Designing a minibinder against a PqqD family protein from Clostridiaceae

The target is a PqqD family protein from Clostridiaceae, possibly a single domain of it: MEVFSMVRNVYKRNILYRIRKLDNRNILFGPSHCLELNELALLIWNNLNGENNTEYLINLIQSQYEEIDKETIEKDILDFIEGLADKNIINACV

The starting binder is: MSRRERLIEEFEKAFKQMLKENRSASASSSGGRLFNFYDWDMVRKFLPEKFSDEEFEELKAFFTF

The two are predicted to dock like this:
């Protein structure tokens, strides 16, 4: 999956993946994978609703975390989204 | 307590233990800053050996549906 194409893509959560809270941690459970999401990842997950492209999500997060290096946040978000899409935990909208 | 309820309780106990040991198999691989990745195979290893593959599939279905 190319980074350039990812920033324009709109992604939507796969309905087979659901958040459950275990021992004060947010766990995303699905047929093939389990993921523990930290606070930032959970915010991203909640915004993967089929309405926001990846560039919008990166800008939103960067605006809320201005004290953190923008290139680091962008890389982390892109890696996270690529990982989710690669595993079919989210899907590109057409 | 029904068999299903006992299986669920055992699963949650094992999963919480895995999280407390936390130094998860996936912590250093990718996206470690945002999430920890746990495959179902990893979760299977933390469950008691007495769990059958069929019981494990029941647990997966419960937590994913």
């Amino acid at each position: 999956m190319e980074v350039f194409s990812m920033v324009r893509n709109v992604y939507k959560r796969n309905i087979l993946y659901r958040i459950r809270k275990l021992d004060n941690r947010n766990i995303l459970f699905g047929p093939s994978h389990c993921l523990e999401l930290n606070e930032l990842a959970l915010l991203i997950w909640n915004n993967l609703n089929g309405e926001n492209n990846t560039e919008y999500l990166i800008n939103l997060i960067q605006s809320q975390y201005e004290e953190i290096d923008k290139e680091t946040i962008e890389k982390d978000i892109l890696d996270f989204i690529e990982g989710l899409a690669d595993k079919n935990i989210i899907n590109a909208c057409v | 307590m029904s068999r299903r309820e006992r299986l669920i309780e055992e699963f949650e106990k094992a999963f919480k233990q895995m999280l407390k040991e936390n130094r998860s198999a996936s912590a250093s691989s990718s996206g470690g800053r945002l999430f920890n990745f746990y495959d179902w195979d990893m979760v299977r290893k933390f469950l008691p050996e007495k769990f059958s593959d069929e019981e494990f599939e029941e647990l997966k279905a419960f937590f994913t549906f």

All structures here are modelled, so take every effect on binding as a prediction, not a measurement.

Trial 1 makes F65→I at the binder's C-terminus, and the prediction is about level. A backbone hydrogen bond to target R18 gives way to a nonpolar contact with target L16, apparently an even trade. The starting binder remains our template, the best design so far.

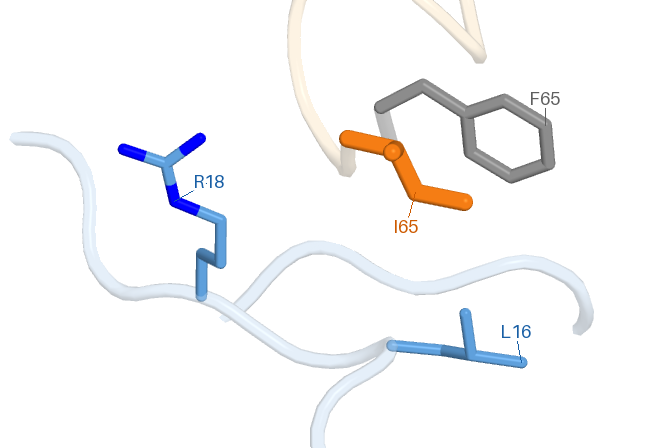
F65→I near target L16 and R18, with the old side chain gray, the new one orange and target residues blue. These views use one predicted model apiece and draw its polar contacts as dashes; a bond that most other predictions lack is treated as absent in the text.

Trial 2, K20→R in the binder's first helix, leaves the modelled interface much as it was. Lysine has no lasting contact, and arginine only grazes target D23 and R25, probably too lightly to matter. We keep the template.

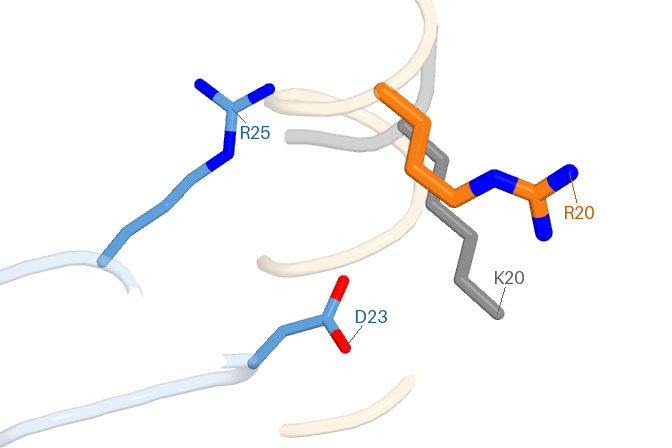
K20→R beside target D23 and R25.

Trial 3 puts F63→Y in the third helix, and the prediction hardly moves. Either ring rests against target R20 and F29. Elsewhere, binder R23 gains a salt bridge to target E36, while binder F11 and F35 each lose some packing. The edit is not kept.

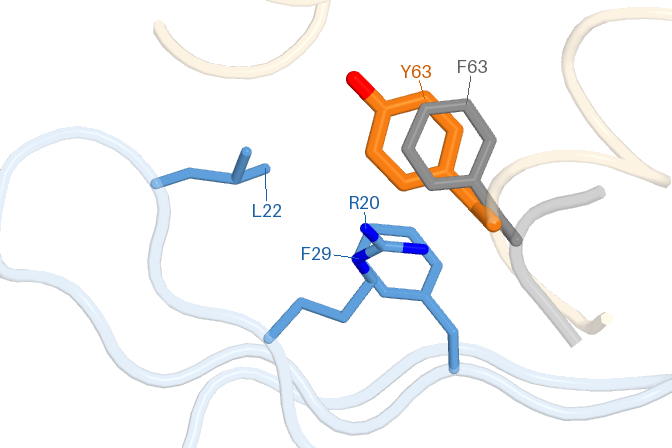
F63→Y with target R20, L22 and F29.

Trial 4, F35→Y in the binder's strand, ties in the prediction. Tyrosine retains the contacts with target L35 and F80 and adds L37, but binder N36 loses a hydrogen bond to target E36. These may offset each other, and the template stays.

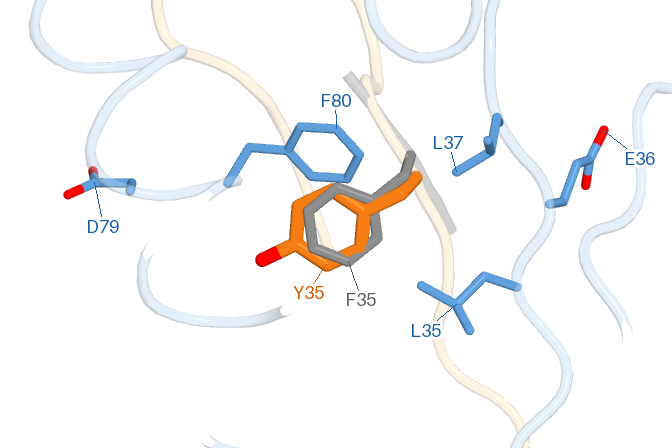
F35→Y among target L35, E36, L37, D79 and F80.

Trial 5, F37→I in the same strand, comes out ahead in the prediction. Isoleucine meets the same target residues as the ring: H33, L35 and K87. Binder K16 gains a salt bridge to target D23, while binder N36 and D39 lose hydrogen bonds and Y38 loses its packing against target C34. The contacts don't readily explain the gain, though a beta-branched side chain may suit the strand. This becomes the template.

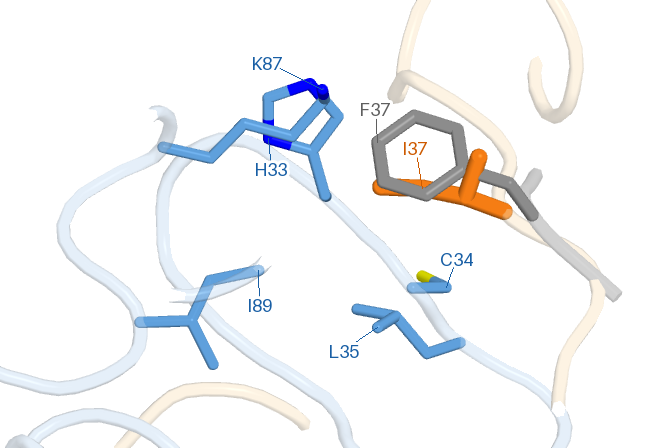
F37→I facing target H33, C34, L35, K87 and I89.

Trial 6 combines F15→Y/L19→M/I37→N/F65→R, and the modelled interface deteriorates sharply. No reliable binding arrangement emerges. In the template, binder F15 lies against target L22, I27, F29 and C34, L19 against R25 and E36, and I37 against L35 and its neighbours. Polar groups at binder 15 and 37 may be costly to bury, but we cannot separate the four edits.

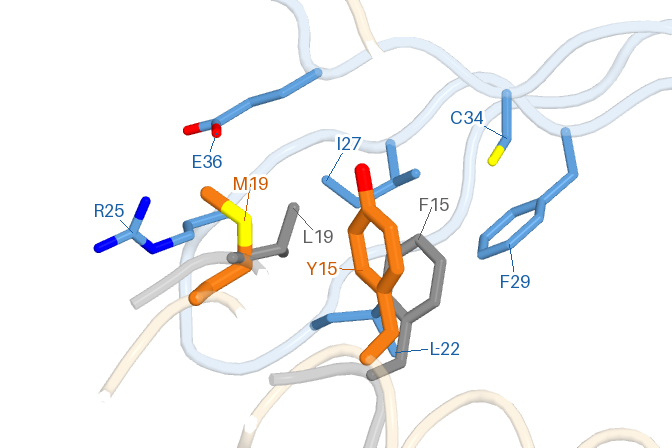
F15→Y and L19→M near target L22, R25, I27, F29, C34 and E36.

Trial 7, E12→D/K20→R/R33→E/F65→L, comes out behind in the prediction. Binder E12 lies against target L22, whereas the shorter aspartate sits close to target D23, where like charges could repel. Loop residue 33 keeps its backbone bond to target N38, L65 lets go of target R18, and binder F15 loses target F29. Any of these could contribute.

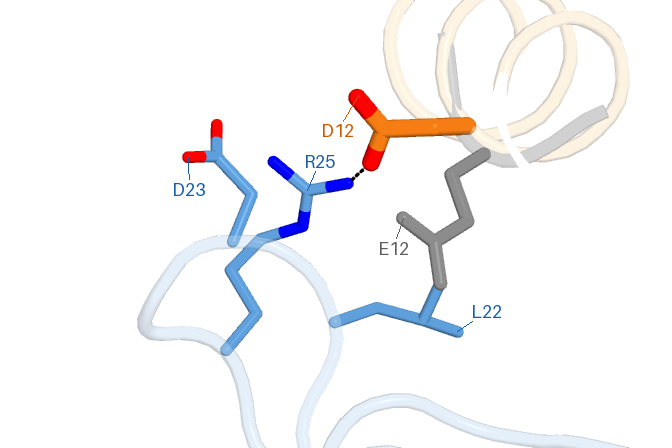
E12→D near target L22, D23 and R25, with the old binder laid onto the new pose.

Trial 8 makes L34→F/F35→R/I37→D, and the modelled interface deteriorates. In the binder's loop, F34 keeps leucine's contacts with target L40, D76 and F80 and reaches A41, I44 and I77 too. But binder R35 gives up target L35 and L37, and D37 gives up H33 and K87. Placing charges on this largely nonpolar stretch plausibly outweighs any benefit from the larger ring.

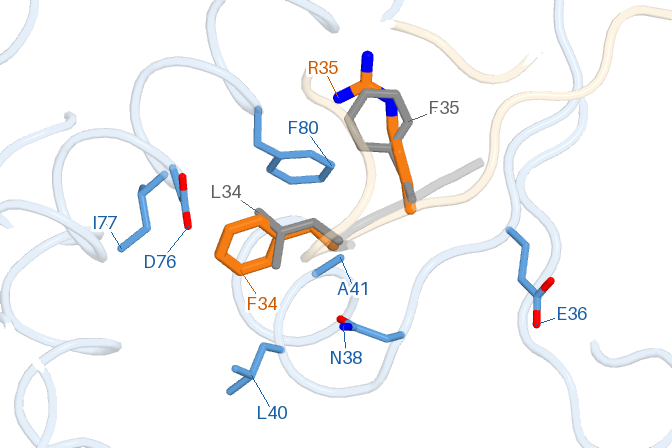
L34→F and F35→R with target E36, N38, L40, A41, D76, I77 and F80.

With trial 9, E12→S/L34→K/I37→L/F63→M, the design falls far behind in the prediction. The model cannot place it with confidence. Lysine brings a charge to where leucine meets target L40 and F80, and methionine removes the ring beside target F29. Both are suspects, and the conservative I37→L cannot be judged in this company.

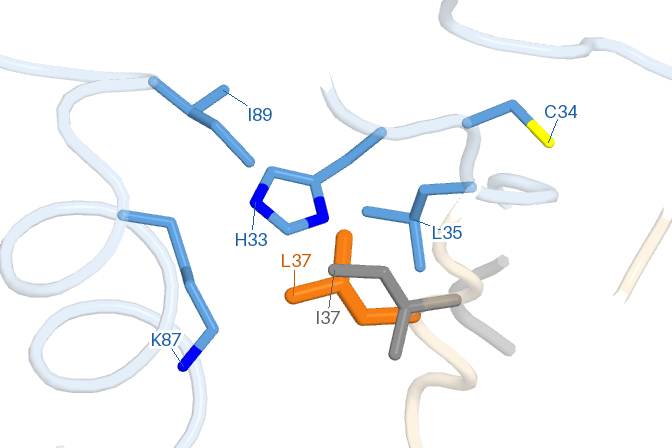
I37→L next to target H33, C34, L35, K87 and I89.

Trial 10 is R33→H/D39→Q/F62→Q, and the modelled interface deteriorates badly. The binder's position becomes uncertain. In the template, binder R33 and F62 bond through backbone to target N38 and R20 respectively, and D39 only brushes target S32 and H33. These contacts don't explain so large a loss.

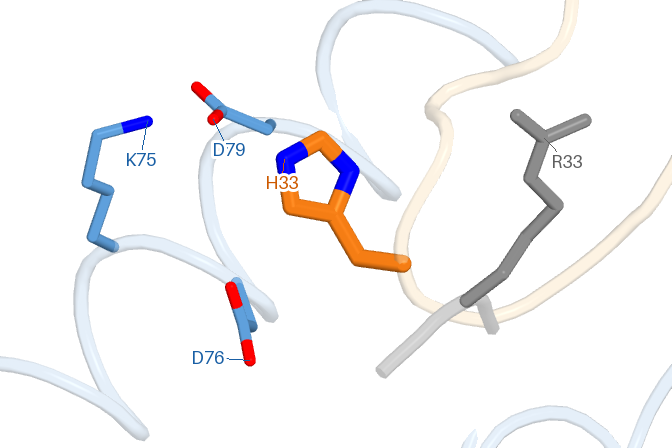
R33→H near target K75, D76 and D79.

Trial 11, F15→V/R33→Y/F62→Y, comes out far behind in the prediction. Again there is no trustworthy complex to inspect. Valine may be too small to cover target L22, I27, F29 and C34 as binder F15 does, although the other edits could share the blame.

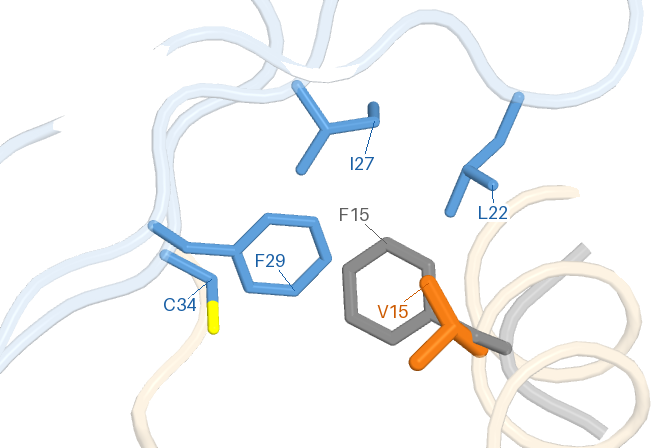
F15→V opposite target L22, I27, F29 and C34.

Trial 12 returns to F35→Y, now alongside binder I37, and the modelled interface improves. Both rings contact target L35, L37 and F80, so the contacts offer no clear reason. Since this edit was neutral earlier, its value seems to depend on its surroundings. Y35 joins the template.

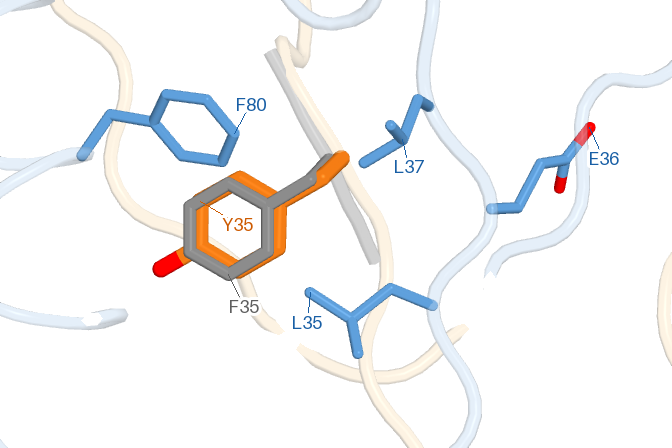
F35→Y against target L35, E36, L37 and F80.

Trial 13, K16→L/F62→H/F65→Q, comes out ahead in the prediction. Binder L16 gives up the salt bridge to target D23 but still lies against it and L22, a natural partner for leucine. Binder H62 hydrogen bonds to target R20, which phenylalanine by now only grazes, and Q65 retains the backbone bond to R18. Binder W40 gains backbone pairing with target S32, while F15 loses target L22. The new hydrogen bonds may help, but the credit belongs to the set, and all three edits carry forward.

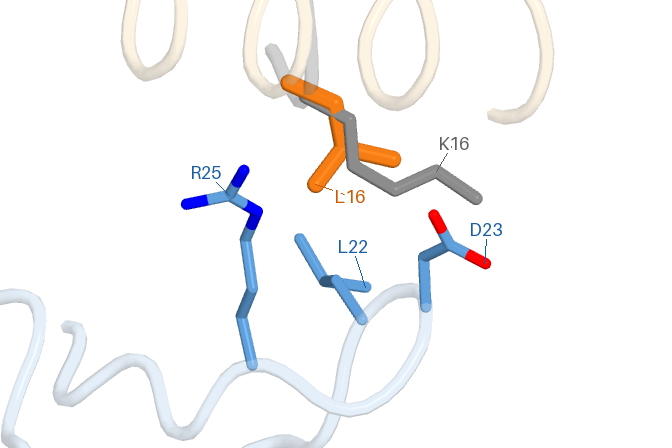
K16→L beside target L22, D23 and R25.

In trial 14, E12→R leaves the modelled interface essentially unchanged. Arginine keeps the contact with target L22 and adds a salt bridge to D23, and binder R23 pairs with target E36. Exposed charge pairs compete with water, which may be why they earn so little. The template stands.

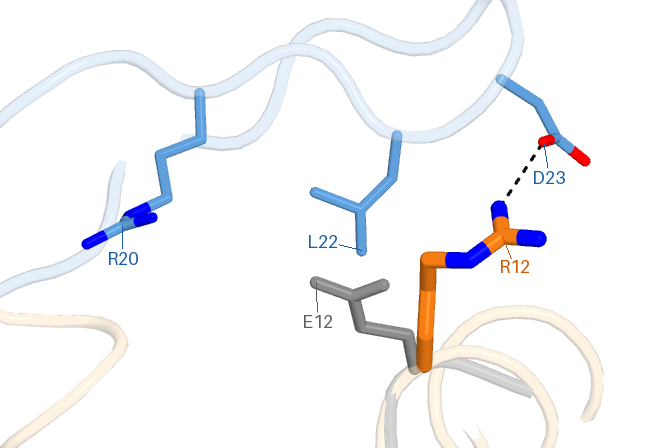
E12→R near target R20, L22 and D23.

Trial 15 makes F15→Q/S29→Y/H62→E, and the modelled interface deteriorates severely. No dependable placement is found. Glutamine replaces the ring covering target I27, F29 and C34, tyrosine adds bulk where serine just reaches target T72 and D76, and glutamate replaces the histidine bonded to target R20. Losing the ring is a plausible cause, though it is not tested alone.

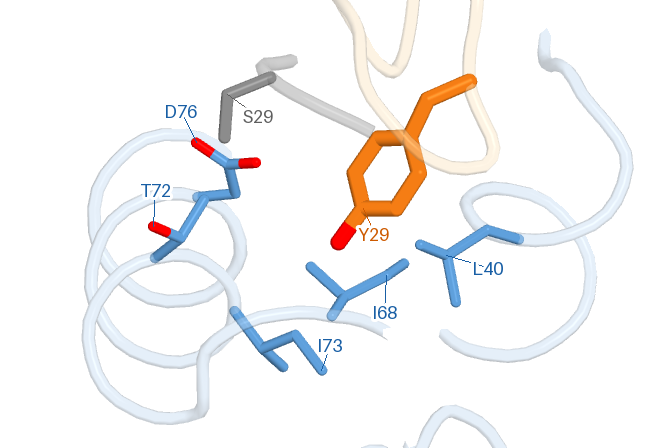
S29→Y near target L40, I68, T72, I73 and D76, with the variant laid onto the earlier design's pose.

Trial 16, G31→S in the binder's loop, draws level in the prediction. Glycine has no steady partner and serine only skims target D76, so this position appears peripheral. We retain glycine.

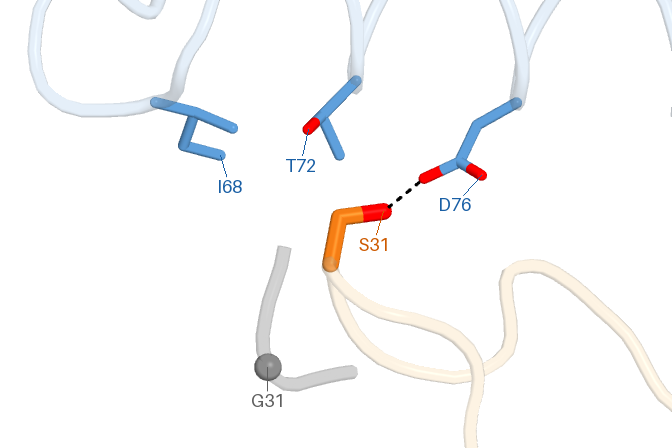
G31→S near target I68, T72 and D76, with the old binder laid onto the new pose.

With trial 17, L19→I/N36→L/Y38→F/D39→T, the modelled interface improves. Binder I19 adds target R25 to the existing contact with E36, and binder R23 gains a salt bridge to E36. In the strand, binder L36 and F38 preserve the backbone pairing with target E36 and C34, while T39 stays at the fringe of S32 and H33. Less polar side chains may help shelter that pairing, but no edit is isolated. All four are kept.

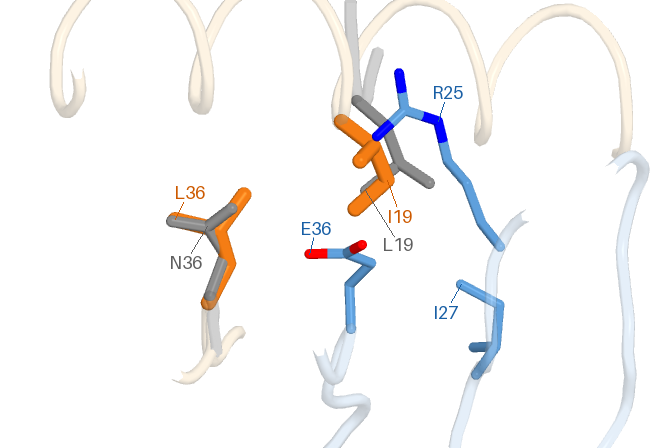
L19→I and N36→L with target R25, I27 and E36.

This is the best design overall, far ahead of the start in the prediction and with a confidently modelled interface. It carries K16→L/L19→I/F35→Y/N36→L/F37→I/Y38→F/D39→T/F62→H/F65→Q, and its sequence is: MSRRERLIEEFEKAFLQMIKENRSASASSSGGRLYLIFTWDMVRKFLPEKFSDEEFEELKAHFTQ

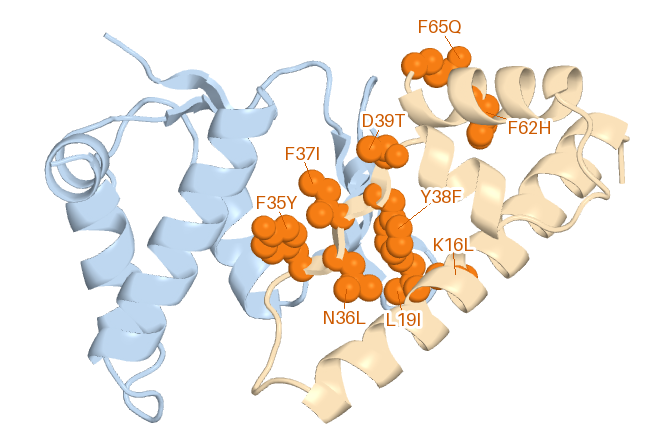
The final complex, with the target pale blue, the binder pale orange and side chains that differ from the start as orange spheres.

So what does this target want? The predictions favor backbone pairing of binder 34, 36, 38 and 40 with target N38, E36, C34 and S32, supported by nonpolar side chains. That means leucine at binder 34 against target L40 and F80, an aromatic at 35, preferably tyrosine, against L35, L37 and F80, and isoleucine at 37 against H33, L35 and K87.

They also favor covering target F29 and its neighbours with binder F15, W40, which is never varied, and an aromatic at 63. Aliphatic residues at binder 16 and 19, and a histidine at 62 bonding to target R20, accompany predicted gains, though only in groups.

The predictions argue against charges at binder 34, 35 and 37, replacing F15, and bringing an acid close to target D23, with the caution that each comes from combined edits. Extra surface salt bridges and light touches at the rim bring little predicted benefit on their own.